# Tuning a minibinder against a barstar-domain protein

The target is a barstar (barnase inhibitor) domain-containing protein from Pseudoduganella plicata, and the starting design is a 73-residue minibinder.

Target sequence: MPRVNGPGEFVGFVKSGVSSVDDLFAELDRALAFPWYFGGNWNAVSDCLRDFQWRQETEIALVHQDVPGIANDELVLYLEILIYCILDWKKDGTRRFAVFSPSSAKAVLREIC

Starting design: QNYIAFDPESPDEIEAAIERAAREDPEEAADARRALAILRANRGDFEGVLARNRPFSRLILRLSLRFEDRSIQ

Structure prediction before any mutation:
């Protein structure tokens, strides 16, 4: 269960209505306070989500308010990056990274996979 | 409002979900059985198969969407 912000926890929200990959990158940058040198591409997103060295929290949650309105092949790539990063942190063990989407998105997300 | 989490507790939990789907999930059983065969043919290398096998990674994504329903307070 995602938690409201407290010591050692952070929750970043991806707002509803994101409609392009570049807008998604900007929203992730804002929501998770990516470093100023964030390059705005999928490799940079993956690197940031596997790093989090600019943050002190041991638990970081990324909560999507809807399904980002980007092309299906880009959305699948995004979701694969998210799953990889979650599992990488679980293997590492020093932090936890958790990702959430609304329950209403379950069927849509499942269909595109 | 209600949310789904993409945060299983461990990699073993994901493998158990594949095994459960293979036995009990009418929609996923065939894909789950194929995923188990792929995993075993690769000596149980979950991470390696996940990184290199798109049908496997897509099944993992679908099963991850079914692991938990959670409320955010």
């Amino acid at each position: 269960m995602p938690r409201v912000n407290g010591p050692g926890e952070f929750v970043g929200f991806v707002k509803s209505g994101v409609s392009s990959v570049d807008d998604l990158f900007a929203e992730l940058d804002r929501a998770l306070a990516f470093p100023w040198y964030f390059g705005g591409n999928w490799n940079a997103v993956s690197d940031c989500l596997r790093d989090f060295q600019w943050r002190q929290e041991t638990e970081i949650a990324l909560v999507h308010q809807d399904v980002p309105g980007i092309a299906n092949d880009e959305l699948v790539l995004y979701l694969e990056i998210l799953i990889y990063c979650i599992l990488d942190w679980k293997k590492d063990g020093t932090r936890r990274f958790a990702v959430f989407s609304p329950s209403s998105a379950k069927a849509v997300l499942r269909e595109i996979c | 409002q209600n949310y789904i989490a993409f945060d299983p507790e461990s990699p073993d939990e994901i493998e158990a979900a594949i095994e459960r789907a293979a036995r009990e999930d009418p929609e996923e059983a065939a894909d789950a059985r194929r995923a188990l065969a792929i995993l075993r043919a690769n000596r149980g290398d979950f991470e390696g198969v996940l990184a290199r096998n798109r049908p496997f990674s897509r099944l993992i994504l679908r099963l991850s969407l079914r692991f938990e329903d959670r409320s955010i307070q």

The binder's first strand pairs with the target strand carrying V99 and S101. Its third and fourth helices lie against the target helix bearing E80, I83 and Y84, while a later loop covers target L109 and R110.

Every structure and outcome here is a computational prediction, with nothing measured at the bench. Each trial mutates the incumbent, the best binder so far.

## Trial 1: F46D/R58Y/I72M

The F46D/R58Y/I72M substitutions reduce predicted affinity. Tyrosine at 58 still rests on target V76 and C113 but lacks arginine's hydrogen bond to the target I112 backbone. Aspartate at 46 gives up a faint contact with target L87, and methionine at 72 trades target V63 for F100. Any of these could contribute.

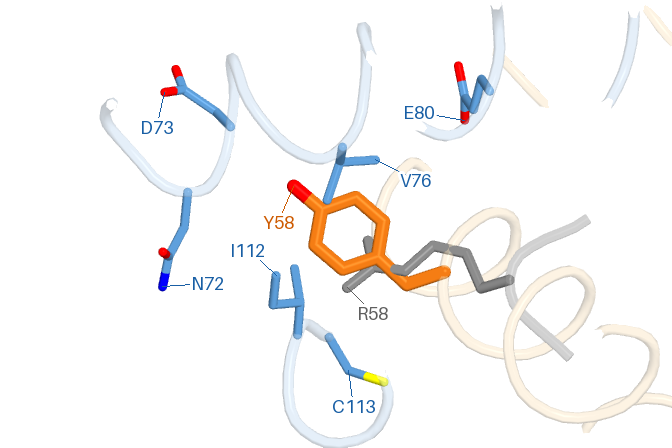
R58Y near target V76, I112 and C113, with the old side chain gray, the new one orange and target residues blue. These views use one predicted model apiece and draw its polar contacts as dashes; the text goes by what most predictions agree on, which may be fewer bonds.

## Trial 2: A51E/R58E/L65N

For A51E/R58E/L65N, modelled binding is far weaker than the incumbent's. No reliable pose emerges, so new contacts cannot be read. Plausibly, glutamate at 58 is repelled by nearby target E80, and asparagine is too polar to replace leucine against target L109.

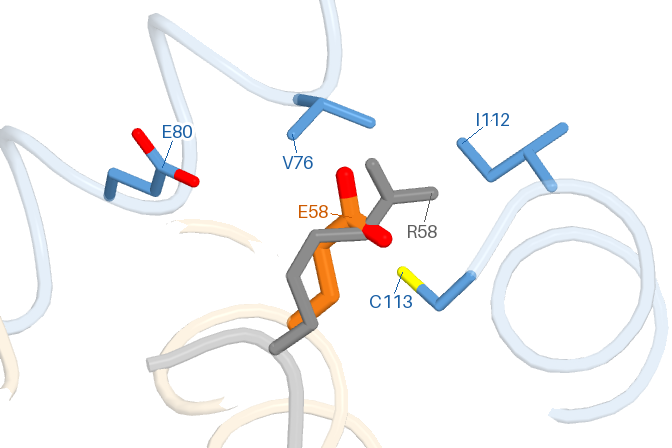
R58E with target V76, E80, I112 and C113.

## Trial 3: L50D

The predicted outcome for L50D is a loss. Leucine in the third helix lies against target Y84, whereas aspartate finds no lasting partner. A short, charged side chain is probably a poor cover for an aromatic ring.

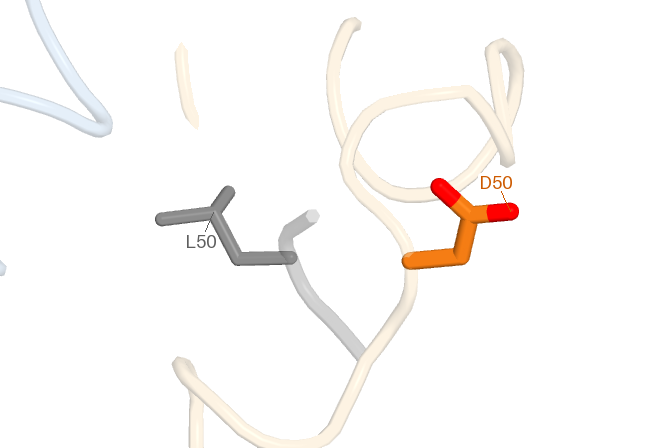
L50D, with the old binder overlaid on the new pose.

## Trial 4: Y3F/D7I/E47S

The Y3F/D7I/E47S substitutions are neutral for predicted affinity, so the incumbent stays. Phenylalanine keeps tyrosine's packing on target V63 and F100 without its hydrogen bond to Q65. Positions 7 and 47 lose their salt bridges to target K90 and K91, though serine hydrogen-bonds to target R50. The lost polar contacts appear dispensable, or else offset.

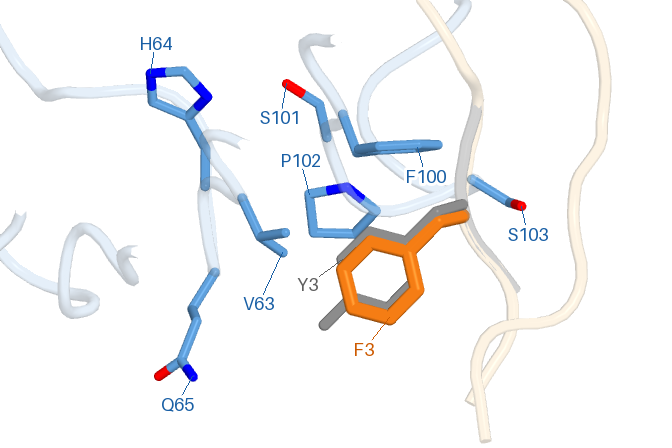
Y3F among target V63, Q65, F100 and P102.

## Trial 5: E28D/I60M/L61Y

With E28D/I60M/L61Y, binding is expected to be weaker. Aspartate preserves the salt bridge to target R110, but both fourth-helix mutations give up contact with target I83. Tyrosine at 61 reaches target L109 instead, and may be too bulky for leucine's niche.

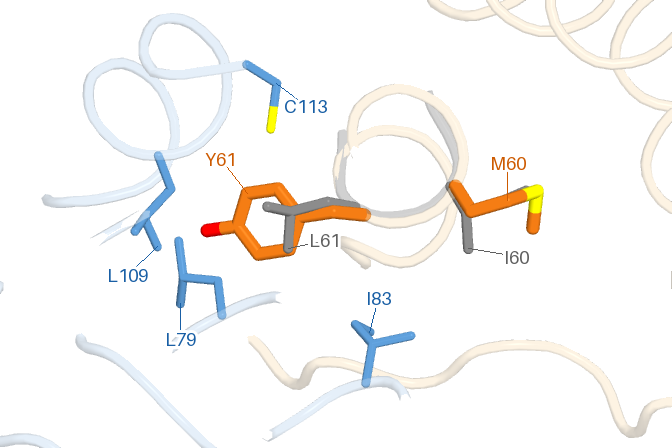
L61Y and I60M with target L79, I83, L109 and C113.

## Trial 6: I72T

Against the incumbent, I72T is a computed loss. Isoleucine near the binder's end leans on target V63, and the smaller, more polar threonine makes no stable contact. Even this tail seems to benefit from a nonpolar side chain.

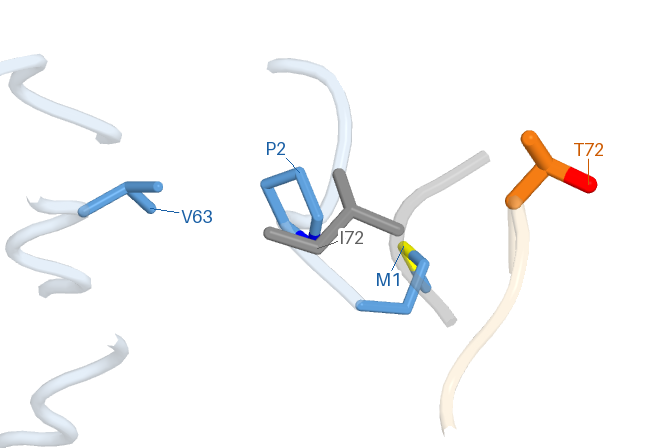
I72T near target M1, P2 and V63.

## Trial 7: L50E

The L50E substitution lowers predicted affinity. Glutamate is longer than the aspartate tried earlier, yet only grazes target Y84. Both acids fare worse than leucine, suggesting that this spot needs hydrophobic surface.

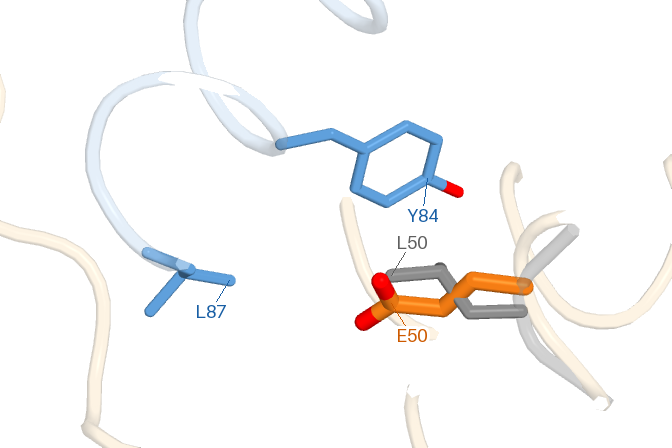
L50E near target Y84 and L87, with the old binder overlaid on the new pose.

## Trial 8: F6M/E47L/L65I

For F6M/E47L/L65I, modelled binding is stronger, and this becomes the incumbent. At 47, a glutamate paired with target K91 gives way to a leucine nestled among target Y84, L87, D88 and K91. Methionine at 6 keeps the backbone pairing with target V99, and isoleucine at 65 stays on target L109. The broader packing at 47 is a likely contributor, though not tested alone.

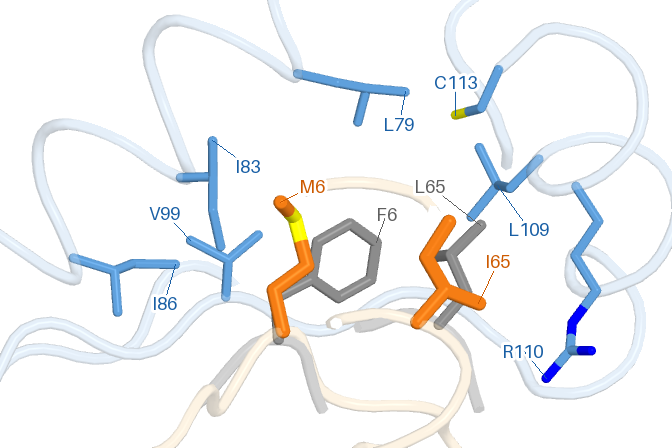
F6M and L65I with target L79, I83, V99 and L109.

## Trial 9: Q1P/M6F/I72A

The predicted result of Q1P/M6F/I72A is a loss. Proline drops glutamine's contact with target P102, and alanine no longer reaches target F100, where I72 now sits. Phenylalanine at 6 packs against target L79 and L109 in place of L82, I83 and V99. The loosened chain ends may matter, but the effects cannot be separated.

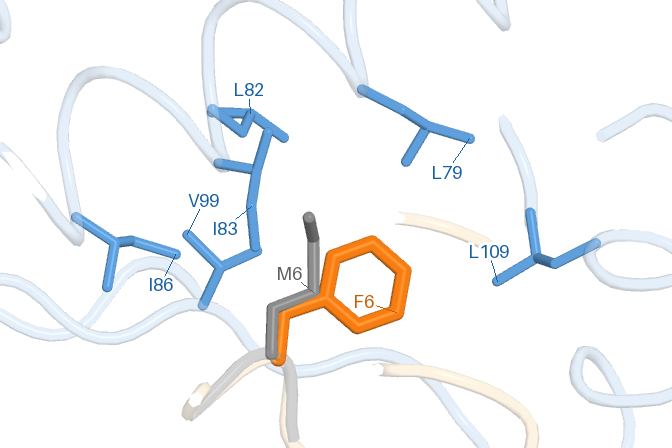
M6F among target L79, L82, I83, V99 and L109.

## Trial 10: D7S/F46K/L47K

The D7S/F46K/L47K substitutions sharply reduce predicted affinity. Serine loses the salt bridge to target K90, neither lysine holds a contact, and binder L50 and A51 come away from target Y84. The lysines probably strip away hydrophobic cover while bringing positive charge toward target K90 and K91.

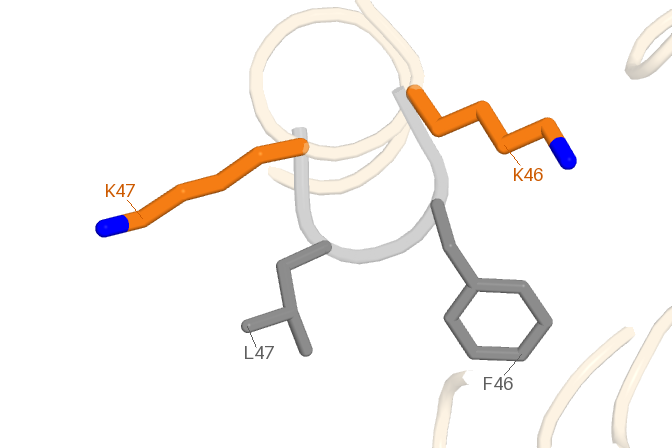
L47K and F46K, with the old binder overlaid on the new pose.

## Trial 11: A5E

A5E is predicted to bind more strongly than the incumbent, and replaces it. This strand position keeps its packing on target F100 and adds a salt bridge to target R96. Glutamate seems to suit both neighbours, offering methylene groups to the ring and a carboxylate to the arginine.

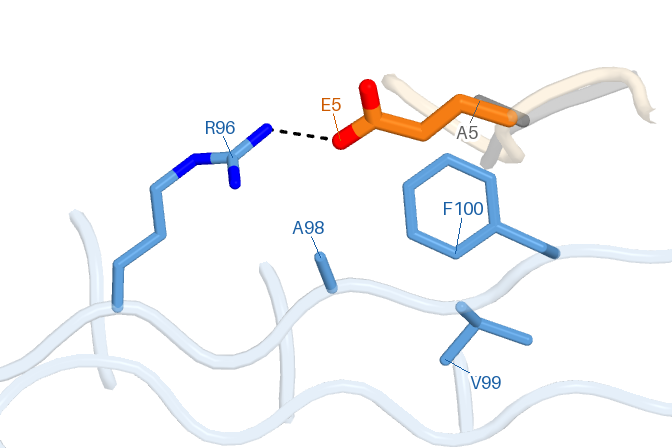
A5E with target R96, A98, V99 and F100.

## Trial 12: F67M

The computed outcome for F67M is a wash, and it is not kept. Phenylalanine in this loop has no consistent partner, and methionine merely brushes target K106, so little appears to be at stake.

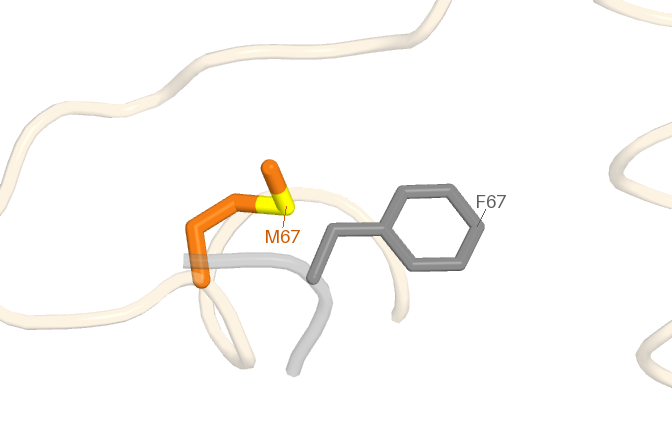
F67M, with the old binder overlaid on the new pose.

## Trial 13: M6F/I65L/R70P

The M6F/I65L/R70P substitutions enhance predicted affinity, giving a new incumbent. The starting residues return at 6 and 65, with phenylalanine against target L79, V99 and L109, and leucine against L109 and R110. Binder P8 and P11 also settle onto target K90.

Neither residue at 70 makes steady contact, so the contacts do not explain its role. Proline might stiffen the loop, and it removes a positive charge that lay near target R96 in the starting design.

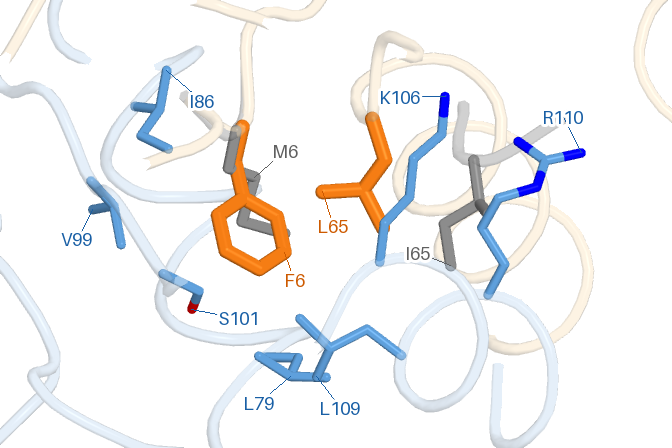
M6F and I65L with target L79, V99, L109 and R110.

## Trial 14: E5A/F6L/I72L

With E5A/F6L/I72L, expected binding is much weaker. Alanine forfeits the salt bridge to target R96, leucine at 6 shifts from target L79 and L109 toward I83 and I86, and leucine at 72 leaves target F100. Undoing A5E probably explains part of the drop.

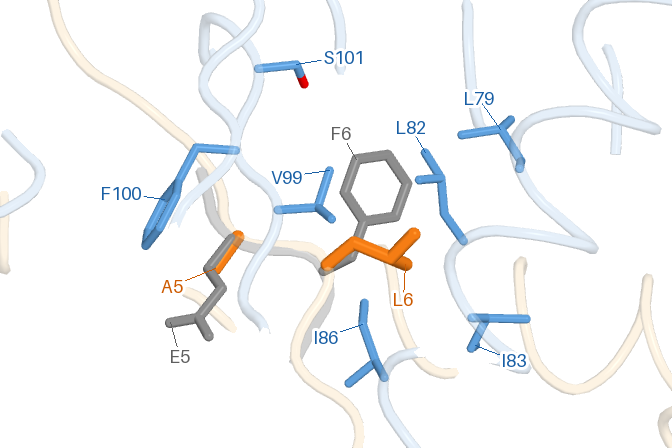
F6L and E5A with target L79, I83, I86, V99 and F100.

## Trial 15: E5I/E27S/R58L

The predicted outcome for E5I/E27S/R58L is a large loss. Isoleucine still touches target F100, and leucine still touches target V76 and C113, but the salt bridges to target R96 and E80 vanish. Serine at 27 loses only a marginal contact with target R110. Packing alone seems insufficient where the target offers a charged partner.

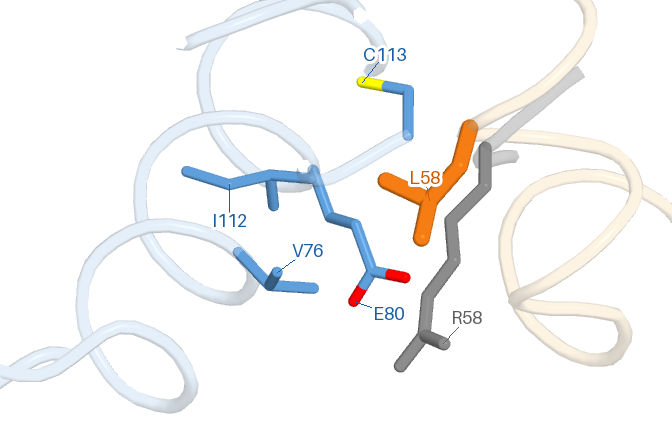
R58L with target V76, E80, I112 and C113.

## Trial 16: I4M/F6I/R58I

The I4M/F6I/R58I substitutions decrease modelled affinity. Methionine reproduces the contacts at 4. Isoleucine at 6 keeps the backbone bond to target V99 but loses the side-chain packing, perhaps for lack of reach. Isoleucine at 58 touches target E80 but cannot pair with its charge.

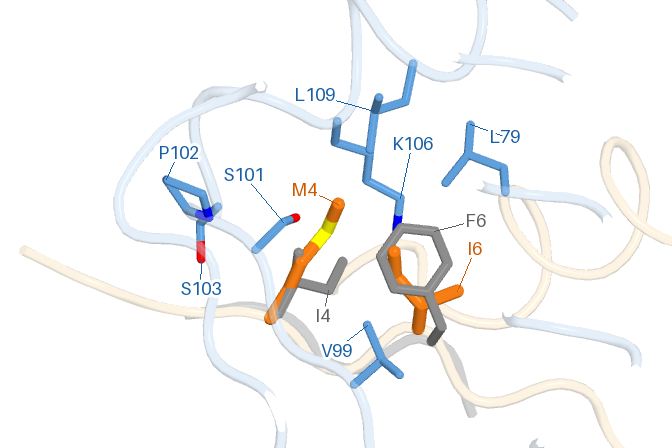
I4M and F6I with target L79, V99, S103, K106 and L109.

## Trial 17: E28R/L65F/F67H

For E28R/L65F/F67H, predicted binding is weaker than the incumbent's. Arginine at 28 ends the salt bridge to target R110, and histidine at 67 loses a light touch on target K106. Phenylalanine at 65 adds contact with target C113, but binder F6 leaves target L79 and L109, possibly crowded out by the larger ring.

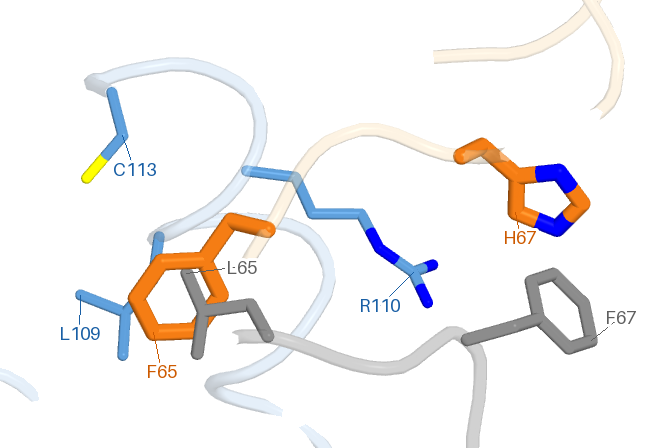
L65F and F67H with target L109, R110 and C113.

## What this target wants from a binder

The best design comes from trial 13 and differs from the start by A5E/E47L/R70P. It is predicted to bind far better, with a confidently modelled interface.

Final design: QNYIEFDPESPDEIEAAIERAAREDPEEAADARRALAILRANRGDFLGVLARNRPFSRLILRLSLRFEDPSIQ

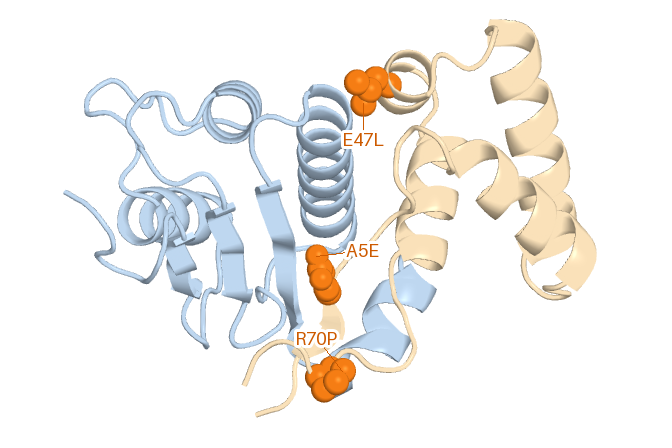
The final complex, with the target pale blue, the binder pale orange and side chains that differ from the start as orange spheres.

The predictions favor a binder strand paired with target V99 and S101, with an aromatic residue at 3 over target F100 and phenylalanine or methionine at 6. They favor leucines at 47 and 50 over target Y84 and L87, at 61 against target L79 and I83, and at 65 against target L109. Isoleucine at 72 and proline at 70 complete the preferred tail.

Charges are favored where they meet a partner: glutamate at 5 for target R96 and arginine at 58 for target E80. The predictions argue against acids at 50 and threonine at 72. Less certainly, since these mutations came in groups, they also disfavor charged residues at 46, lysine at 47, larger rings at 61 or 65, and giving up arginine at 58.